The binder covers a largely hydrophobic surface of the rRNA maturation RNase YbeY from Metamycoplasmataceae. Phenylalanines on loops and a strand lie beside a helix bearing leucines, with charged side chains and a tyrosine around the edges. The binder, a 75-residue miniprotein, meets this surface with its first and third helices.

Target sequence: MNELSIKNNSKHKFLFRKDFNNILECFANIFKYKHPIKVDVLITTNEEIRQISKEYRNINKETDVLSFPFEFKNLSSQLGFIFLGEIILSYEKIKFQANKFNHSIRREICYLFAHGLVHLSGRDHKKSEQDEKEFNSLVELIMNKLEIFRN

Starting binder: MKTAKELLSDLFKELIEIARENADDKEEAIRLVDEKVDEFTKDFNKKYTDKQIRYQAKRYIDAFQRQLKEKIKNQ

The two are predicted to dock like this:
């Protein structure tokens, strides 16, 4: 019932759909949505995410994740689902960061996807120290329940 | 005077009504949705010249339009 639309504009094969589906199901259970939720995911390059960031935030800088909450969730619920928005992930940046921090690509990309989902839920970790702690604890809750990162 | 967010909300409500009013003809419903989006986008871009406002609006519209068209096709 919950749905991911994944588009891959990178040159890398995307191997993490099952992991992302598990994360989405865990997230939906924690947040107790009344309708099936839908999320768009774009797996992309450093160049493309930099252009999107420039056009959205007027900052010409690559990053690992961007999230675009859909601000009209009540209207999508009239169609029988809640469209949460989009999460955009740079595979190249994530691969670089996984190597730099000695993490698997799987661990890094799944963490950033969960981080993006919590952001799409309307949480913002930048407003206060309490908001940051709550945000981080929700991401950690998702990651811990899945046990796929204990190794 | 309506805000950009209020104009977008009005568009999406109208697209939902188009889908409901044309439930018996999926191809016509999709055509009317596409036509309304094109018309709205022209008028919206005339009113708002700021690139970031236009870009944000485009992302909302593209996402809602795609989801609505999928709903129409699958009902």
């Amino acid at each position: 019932m919950n749905e991911l639309s994944i588009k891959n504009n990178s040159k890398h094969k995307f191997l993490f759909r099952k992991d992302f589906n598990n994360i989405l199901e865990c997230f939906a259970n924690i947040f107790k949505y009344k309708h099936p939720i839908k999320v768009d995911v774009l797996i992309t390059t450093n160049e493309e995410i930099r252009q999107i960031s420039k056009e959205y935030r007027n900052i010409n800088k690559e990053t690992d994740v961007l999230s675009f909450p859909f601000e009209f969730k009540n209207l999508s619920s009239q169609l029988g689902f809640i469209f949460l928005g989009e999460i955009i992930l740079s595979y190249e940046k994530i691969k670089f960061q996984a190597n730099k921090f000695n993490h698997s690509i799987r661990r890094e990309i799944c963490y950033l996807f969960a981080h993006g989902l919590v952001h799409l839920s309307g949480r913002d970790h930048k407003k206060s120290e309490q908001d940051e702690k709550e945000f981080n604890s929700l991401v950690e809750l998702i990651m811990n329940k899945l046990e796929i990162f204990r190794n | 005077m309506k805000t950009a967010k209020e104009l977008l909300s009005d568009l999406f409500k109208e697209l939902i009504e188009i889908a409901r009013e044309n439930a018996d003809d999926k191809e016509e419903a999709i055509r009317l949705v596409d036509e309304k989006v094109d018309e709205f986008t022209k008028d919206f871009n005339k009113k708002y010249t700021d690139k970031q406002i236009r870009y944000q609006a485009k992302r909302y519209i593209d996402a809602f339009q795609r989801q609505l068209k999928e709903k129409i096709k699958n009902q």

All structures here are models, and each verdict on whether a change helps, harms or maintains binding comes from computation rather than measurement. Every step modifies the running best and is compared with it. Changed residues always belong to the binder, with positions 5 to 16 on its first helix and 52 to 71 on its third.

What does Phe12Glu/Gln52Lys/Tyr60Met/Arg66Lys do to the starting design? Phe12 and Tyr60 both lie against target Phe70 and Phe72, Gln52 grazes the region around target Tyr56, and Arg66 forms a salt bridge with target Asp40. The variant ranks lower and is dropped. The binder adopts a different pose, with Met60 reaching target Leu75 and Leu79. Lys52 pairs with target Glu71, but Lys66 has no lasting partner and Glu12 makes little contact. Putting a charge against a hydrophobic patch may be part of the cost.

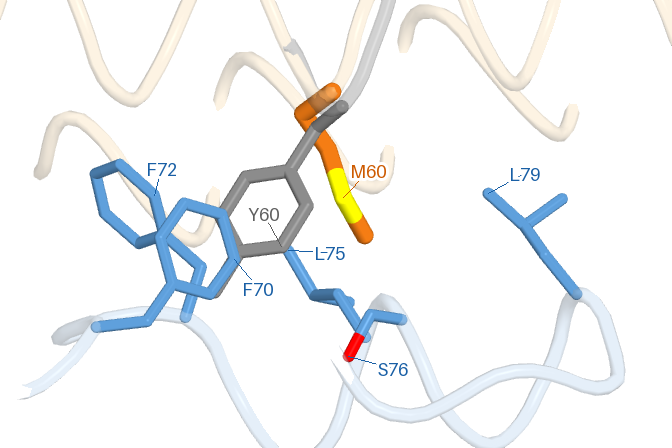
Tyr60Met near target Phe70, Leu75 and Leu79, with the old binder laid onto the new pose, the old side chain gray, the new one orange and target residues blue. In every panel, a dashed line is a polar contact in that particular model; only those that persist from model to model count as bonds in the text.

How does Arg59Trp/Gln67Phe fare? Arg59 rests on target Phe68 and pairs with Glu86, while Gln67 hydrogen-bonds to target Lys38 beside Phe81 and Phe83. The combination is predicted to be beneficial and becomes the running best. Trp59 spreads across target Phe68, Phe70, Phe83 and Gly85 and hydrogen-bonds to Glu86. Phe67 nestles against target Lys38, Phe81 and Phe83. Both rings probably bury more of this aromatic surface, and tryptophan's ring NH still offers the carboxylate a partner.

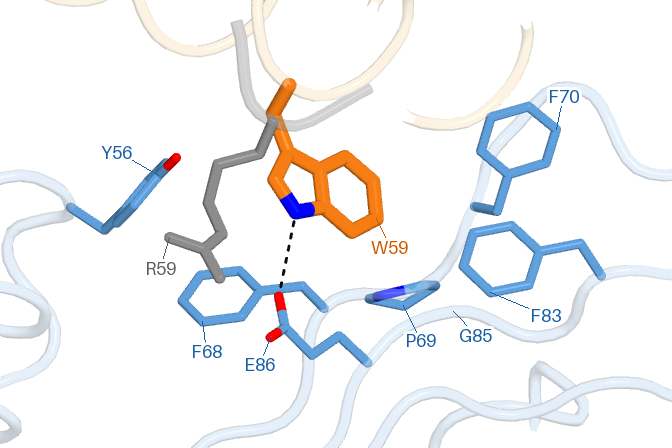
Arg59Trp with target Phe68, Phe70, Phe83, Gly85 and Glu86.

What happens with Trp59Tyr/Phe67Asp? These replace the two rings just placed around target Phe83. The variant is expected to reduce affinity sharply and is discarded. Tyr59 hydrogen-bonds to the backbone of target Glu86 but leaves Phe68 and Phe70. Asp67 gains a salt bridge to target Lys38 but leaves Phe83. The new polar bonds seem poor compensation for the lost packing.

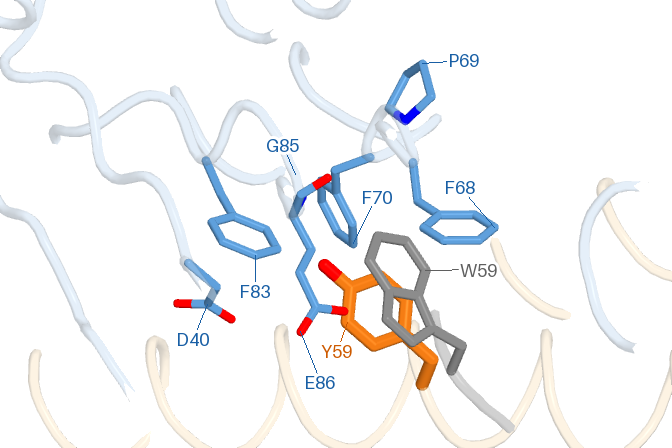
Trp59Tyr with target Phe68, Phe70, Phe83 and Glu86.

Where does Lys5Tyr/Leu68Ala lead? Lys5 leans on target Phe72, and Leu68 on target Leu79. This pair is predicted to be strongly deleterious and is set aside. No reliable binding arrangement emerges, so contacts cannot explain the result. Alanine might leave a gap in the packing, but that is conjecture.

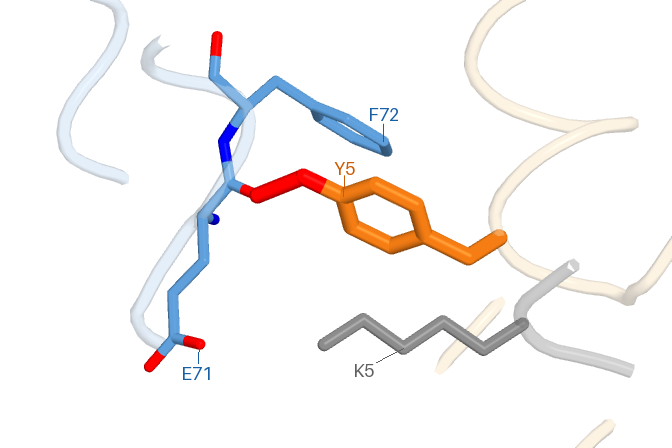
Lys5Tyr near target Glu71 and Phe72.

What about Lys13Tyr/Ala63Arg/Phe64Gln/Phe67Leu? Lys13 touches target Leu75, Ala63 and Phe67 meet target Phe83, and Phe64 sits among target Phe70, Leu75 and Leu79. The variant ranks far lower and is not kept. Its placement is too uncertain to interpret, though removing two rings from a hydrophobic interface is a plausible liability.

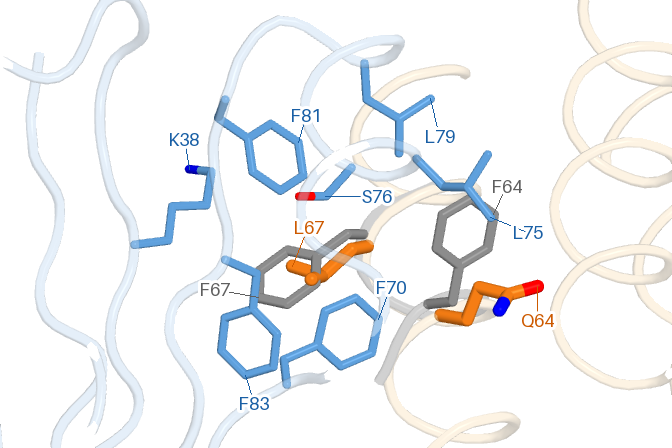
Phe67Leu and Phe64Gln near target Phe70, Leu75, Leu79, Phe81 and Phe83, with the variant laid onto the earlier pose.

How does the interface respond to Trp59Phe/Phe64Ile? The old rings share target Phe70, with Trp59 also covering Phe68 and Phe64 reaching Leu75 and Leu79. The swap is predicted to destabilize the complex greatly and is rejected. Phe59 loses target Phe68, Phe70 and the hydrogen bond to Glu86, while Ile64 retains only Phe70. Both replacements are hydrophobic, which suggests that size and shape matter too.

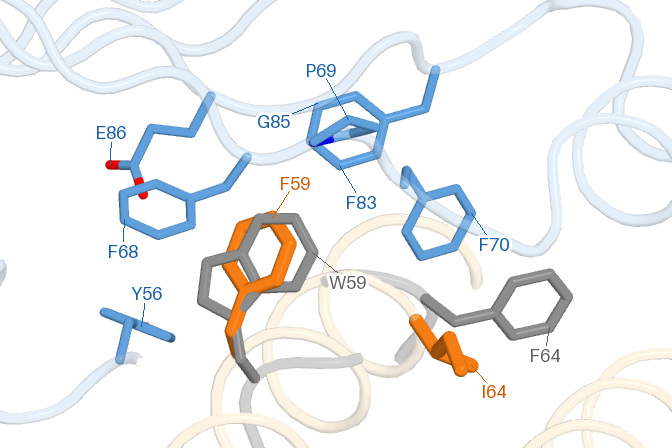
Trp59Phe and Phe64Ile with target Phe68, Phe70, Phe83 and Glu86.

What follows from Lys13Gly/Tyr60Phe? Lys13 lies on target Leu75, and Tyr60 runs along the target loop from Phe70 to Phe72. The result is far inferior by the score, leaving the running best in place. Gly13 hardly reaches target Leu75, Phe60 loses target Glu71, and the binder's Lys71 parts from target Leu79. Glycine may weaken the helix, and the missing hydroxyl may matter beside the loop, but the two effects cannot be separated.

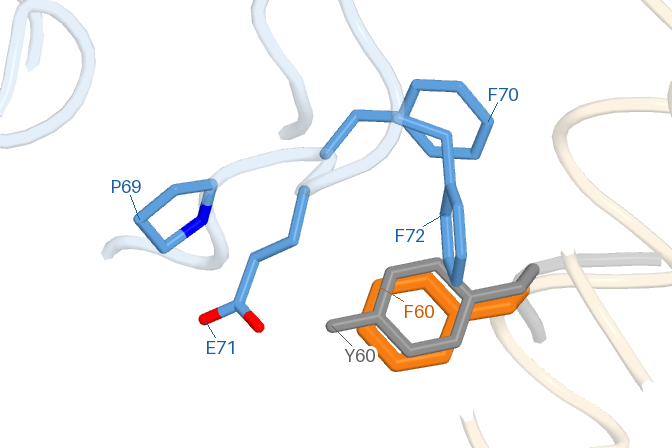
Tyr60Phe beside target Pro69 through Phe72.

How does Gln52Phe/Phe64Arg/Leu68Trp/Lys71Arg turn out? Gln52 skims target Tyr56, while the other three converge on target Leu79, whose backbone accepts a hydrogen bond from Lys71. The set is expected to reduce affinity greatly and is dropped. The model finds no dependable pose. Arginine at position 64 is one suspect, since it brings charge into a nonpolar cluster.

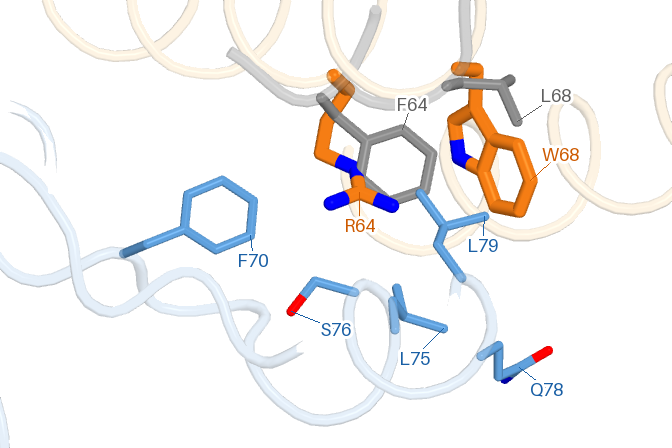
Phe64Arg and Leu68Trp near target Phe70, Leu75 and Leu79, with the variant laid onto the earlier pose.

What is the effect of Ser9Glu/Ile16Leu/Tyr60Gln? Ser9 touches target Phe72, Ile16 touches target Gln78, and Tyr60 lines the target's Phe70 to Phe72 loop. The variant ranks higher, and all three changes carry forward. Gln60 keeps the loop contacts and adds hydrogen bonds to the backbone of target Pro69 and Glu71. Leu16 reaches target Leu79 as well as Gln78, and Glu9 stays on Phe72. An amide can both donate and accept hydrogen bonds, so it plausibly suits exposed loop backbone, although the credit belongs to the set.

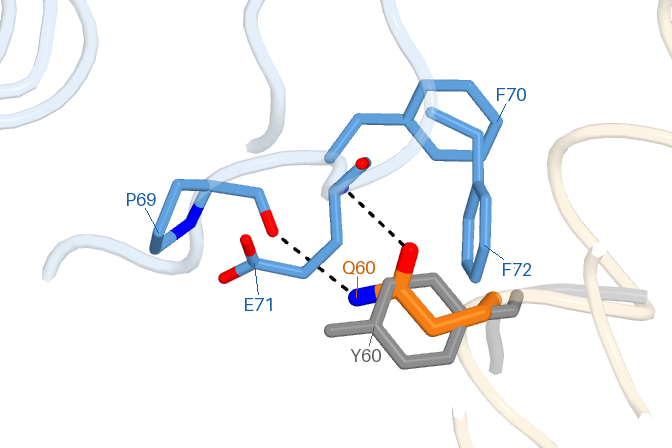
Tyr60Gln with target Pro69, Phe70, Glu71 and Phe72.

Does Leu8Ile/Arg54Gln make a difference? Leu8 rests on target Phe72, whereas Arg54 has no stable contact with the target. The pair is predicted to be neutral and is not adopted. Ile8 meets the same ring and Gln54 remains uninvolved, consistent with little changing at the interface.

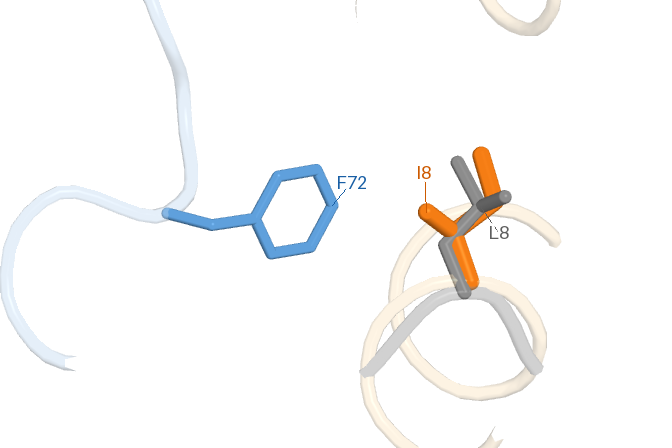
Leu8Ile beside target Phe72.

What comes of Gln52Ile/Tyr55Trp/Gln60Val? Gln52 and Tyr55 both contact target Tyr56, while Gln60 holds the loop backbone. The variant is predicted to be highly deleterious and is discarded. The binder shifts: Ile52 adds target Phe68, Trp55 only brushes target Phe83 and Glu86, and Val60 moves to target Leu75. Phe12 comes away from target Phe70 and Phe72. Valine's side chain cannot hydrogen-bond, so the binder may have lost an anchor that sets its position.

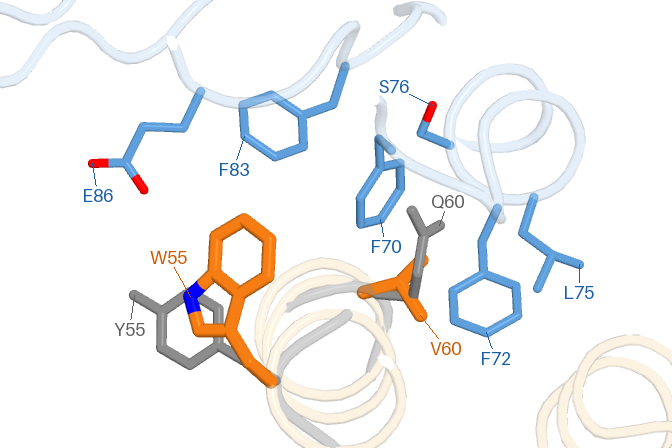
Gln60Val and Tyr55Trp near target Phe70, Leu75, Phe83 and Glu86, with the old binder laid onto the new pose.

How does Phe12Ile/Gln52Leu compare? Phe12 spans target Phe70, Phe72 and Leu75, and Gln52 meets target Tyr56. The pair ranks lower and is not retained. Leu52 extends to target Arg57 and Asn58, but Ile12 loses Phe70, and Phe64 loses Leu75. Isoleucine's branching close to the backbone may fit poorly here, though the contacts do not establish a cause.

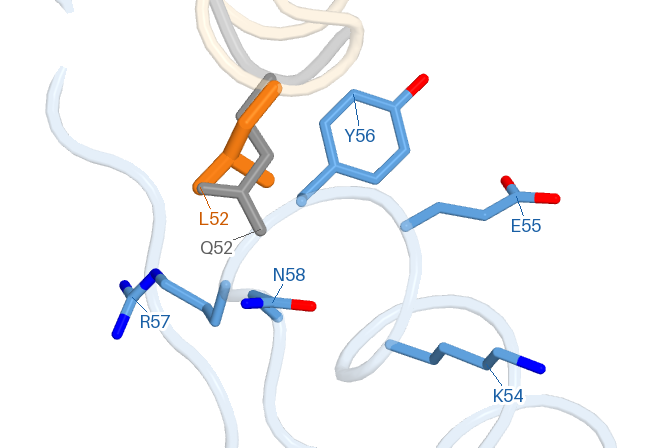
Gln52Leu with target Tyr56, Arg57 and Asn58.

And Phe12Leu/Leu16Asn/Gln60Asn? Phe12 and Leu16 cover the target from Phe70 across to Leu79, and Gln60 bonds to the backbone of target Pro69 and Glu71. This set is expected to reduce affinity and is left behind. Leu12 keeps target Phe72 and Leu75. Asn16 hydrogen-bonds to target Gln78 but gives up Leu79, and Asn60 bonds to Glu71 without Pro69. The shorter amide at 60 and the lost packing at 16 are both possible causes.

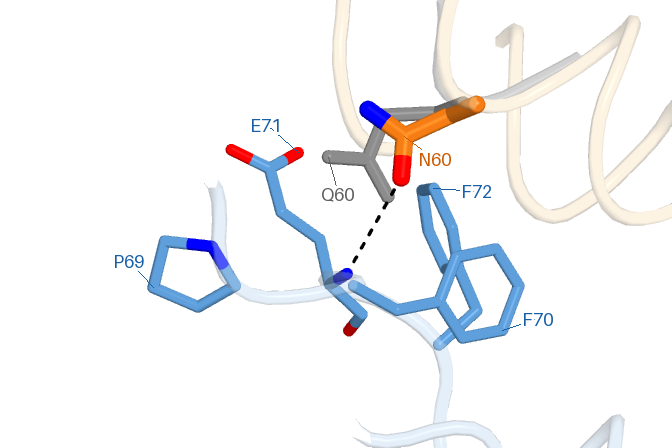
Gln60Asn with target Pro69, Phe70, Glu71 and Phe72.

What does Glu9Gln/Tyr55Gln/Ala63Glu/Phe64Thr bring? Glu9 contacts target Phe72, Tyr55 contacts target Tyr56, and Ala63 and Phe64 flank target Phe70. The variant is far inferior by the score and is dropped. With no trustworthy pose, explanations are tentative: Thr64 removes a large hydrophobic side chain, and Glu63 could be repelled by target Asp40 and Glu86.

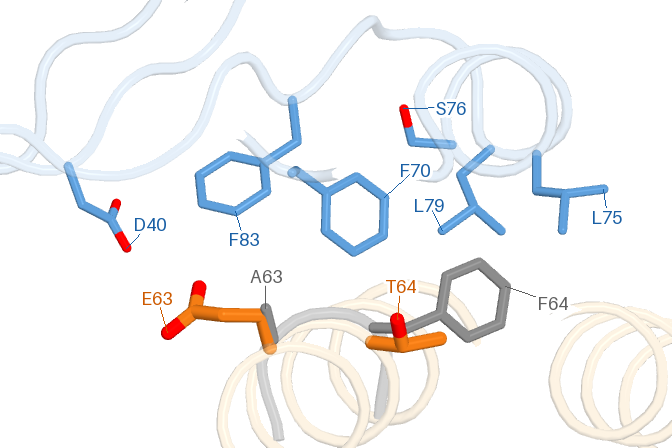
Ala63Glu and Phe64Thr near target Asp40, Phe70, Leu75 and Phe83, with the variant laid onto the earlier pose.

What is the verdict on Leu8Phe/Glu9Trp/Phe12Val/Tyr55Leu? The first three positions surround target Phe72, and Tyr55 lies on target Tyr56. The set is predicted to destabilize the complex severely and is not kept. The binder cannot be placed with confidence. Reshaping so much around a single target ring may spoil the fit.

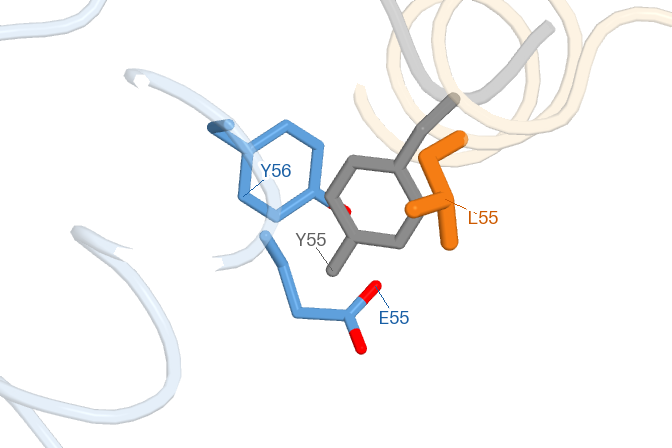
Tyr55Leu near target Glu55 and Tyr56.

Where does Phe12Trp/Lys13Met/Lys71Phe land? Phe12 and Lys13 share target Leu75, and Lys71 bonds to the backbone of target Leu79. It ranks lower, so the running best stands. Trp12 leaves target Phe70 and Phe72 for Ser76, Gln78 and Leu79, and Met13 makes little contact. Phe71 touches target Leu79 without a hydrogen bond, and Gln60 loses its backbone bonds too. The bulkier ring at 12 may disturb the neighboring loop contacts.

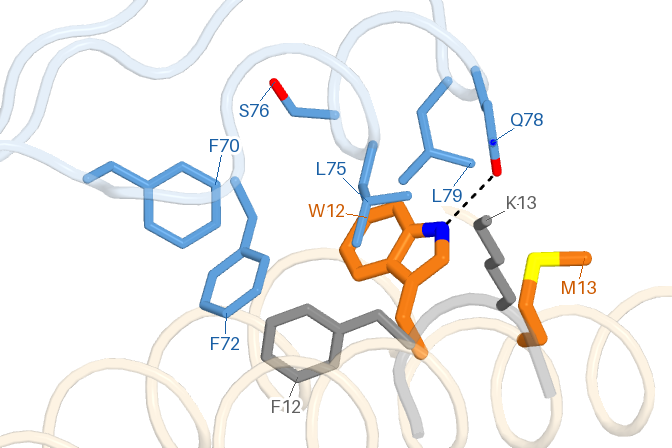
Phe12Trp and Lys13Met with target Phe70, Phe72, Leu75, Gln78 and Leu79.

What results from Gln56Ile/Lys71Pro? Gln56 lies against target Tyr56, and Lys71 holds target Leu79. The pair is predicted to be deleterious and is rejected. Ile56 preserves the tyrosine contact, but Pro71 loses hold of the target. Proline cannot supply lysine's hydrogen bond and tends to break helices, making it the likelier cause.

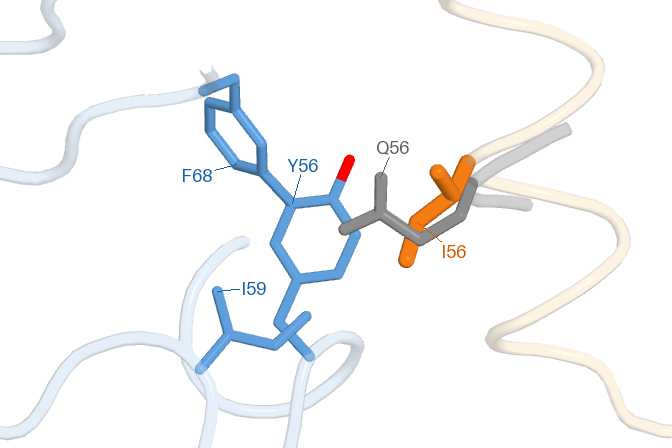
Gln56Ile with target Tyr56, Ile59 and Phe68.

How does Phe12Leu/Gln52Leu/Tyr55Ala/Ala63Lys perform? Phe12 covers target Phe70, Phe72 and Leu75, Gln52 and Tyr55 touch target Tyr56, and Ala63 sits by target Phe70 and Phe83. The set is expected to enhance affinity and becomes the running best. Lys63 forms salt bridges with target Asp40 and Glu86 while lying against Phe83. Leu52 and Ala55 keep target Tyr56, whose backbone now bonds to Gln56, and Leu12 holds target Phe72 and Leu75. Both leucine changes appeared earlier in lower-ranked variants, so the salt bridges are an appealing explanation, though Lys63 was never tested alone.

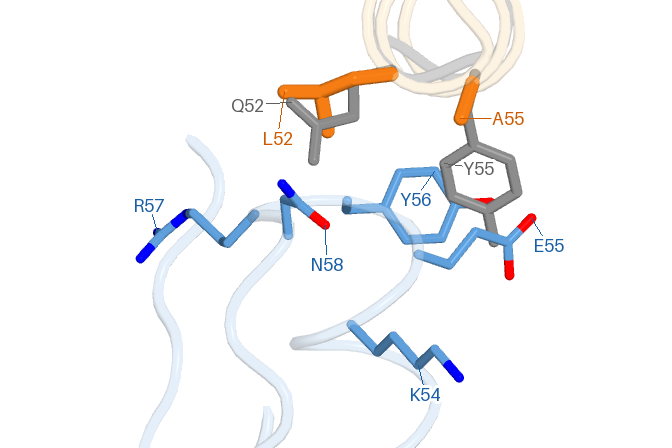
Gln52Leu and Tyr55Ala with target Glu55, Tyr56 and Arg57.

What happens with Lys5Ile/Leu8Phe/Glu9Asp/Arg66Lys? Lys5, Leu8 and Glu9 cradle target Phe72, and Arg66 pairs with target Asp40. The variant ranks far lower and is discarded. Phe8 keeps its contact, but Ile5 and Asp9 scarcely reach target Phe72, and Lys66 again fails to hold Asp40. All three of those replacements are shorter, so lost reach is a reasonable explanation.

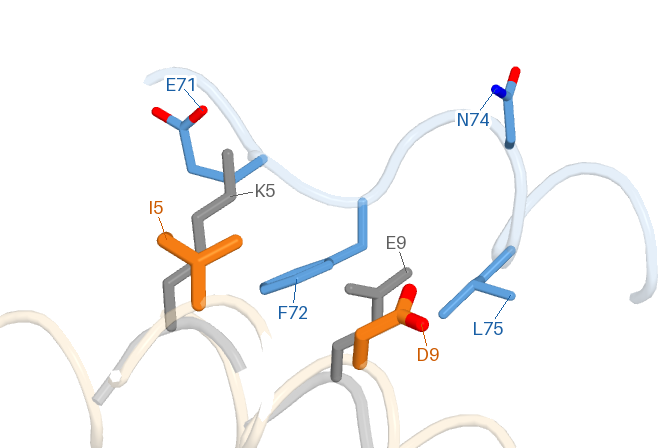
Glu9Asp and Lys5Ile near target Glu71, Phe72 and Leu75.

The best design overall therefore combines Arg59Trp/Gln67Phe, Ser9Glu/Ile16Leu/Tyr60Gln and Phe12Leu/Gln52Leu/Tyr55Ala/Ala63Lys. It ranks far above the start, and its interface is predicted with confidence.

Final binder: MKTAKELLEDLLKELLEIARENADDKEEAIRLVDEKVDEFTKDFNKKYTDKLIRAQAKWQIDKFQRFLKEKIKNQ

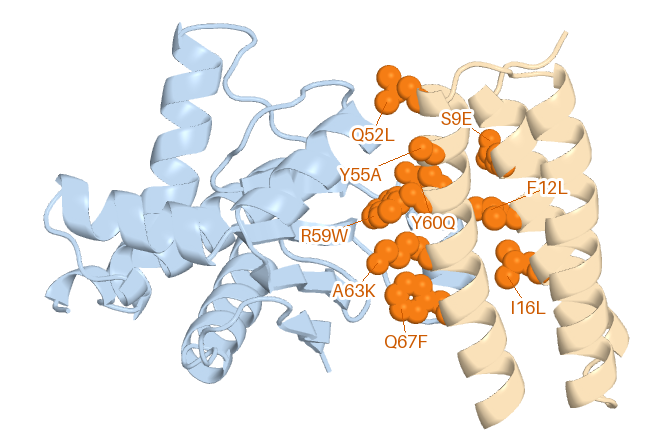
The final complex, with the target pale blue, the binder pale orange and side chains that differ from the start shown as orange spheres.

For this target, the predictions favor large aromatic side chains on the binder's third helix: tryptophan at 59 over target Phe68 and Phe70, phenylalanine at 64 among Phe70, Leu75 and Leu79, and phenylalanine at 67 against Phe81 and Phe83. Around them, they favor polar side chains long enough to reach specific partners. Gln60 meets the backbone of target Pro69 and Glu71, Lys63 and Arg66 meet the acidic patch formed by Asp40 and Glu86, and Lys71 meets the backbone of Leu79.

On the first helix, the favored design surrounds target Phe72 with Lys5, Leu8 and Glu9, and covers the target's helical leucines with Leu12 and Leu16. Isoleucine at 8 appears tolerated, as does alanine at 55. Because the changes came in groups, these preferences remain inferences. The predictions argue against shrinking the rings at 59, 64 and 67, putting charge at 12 or 64, shortening the polar side chains that reach the target, and placing glycine or proline in the binding helices.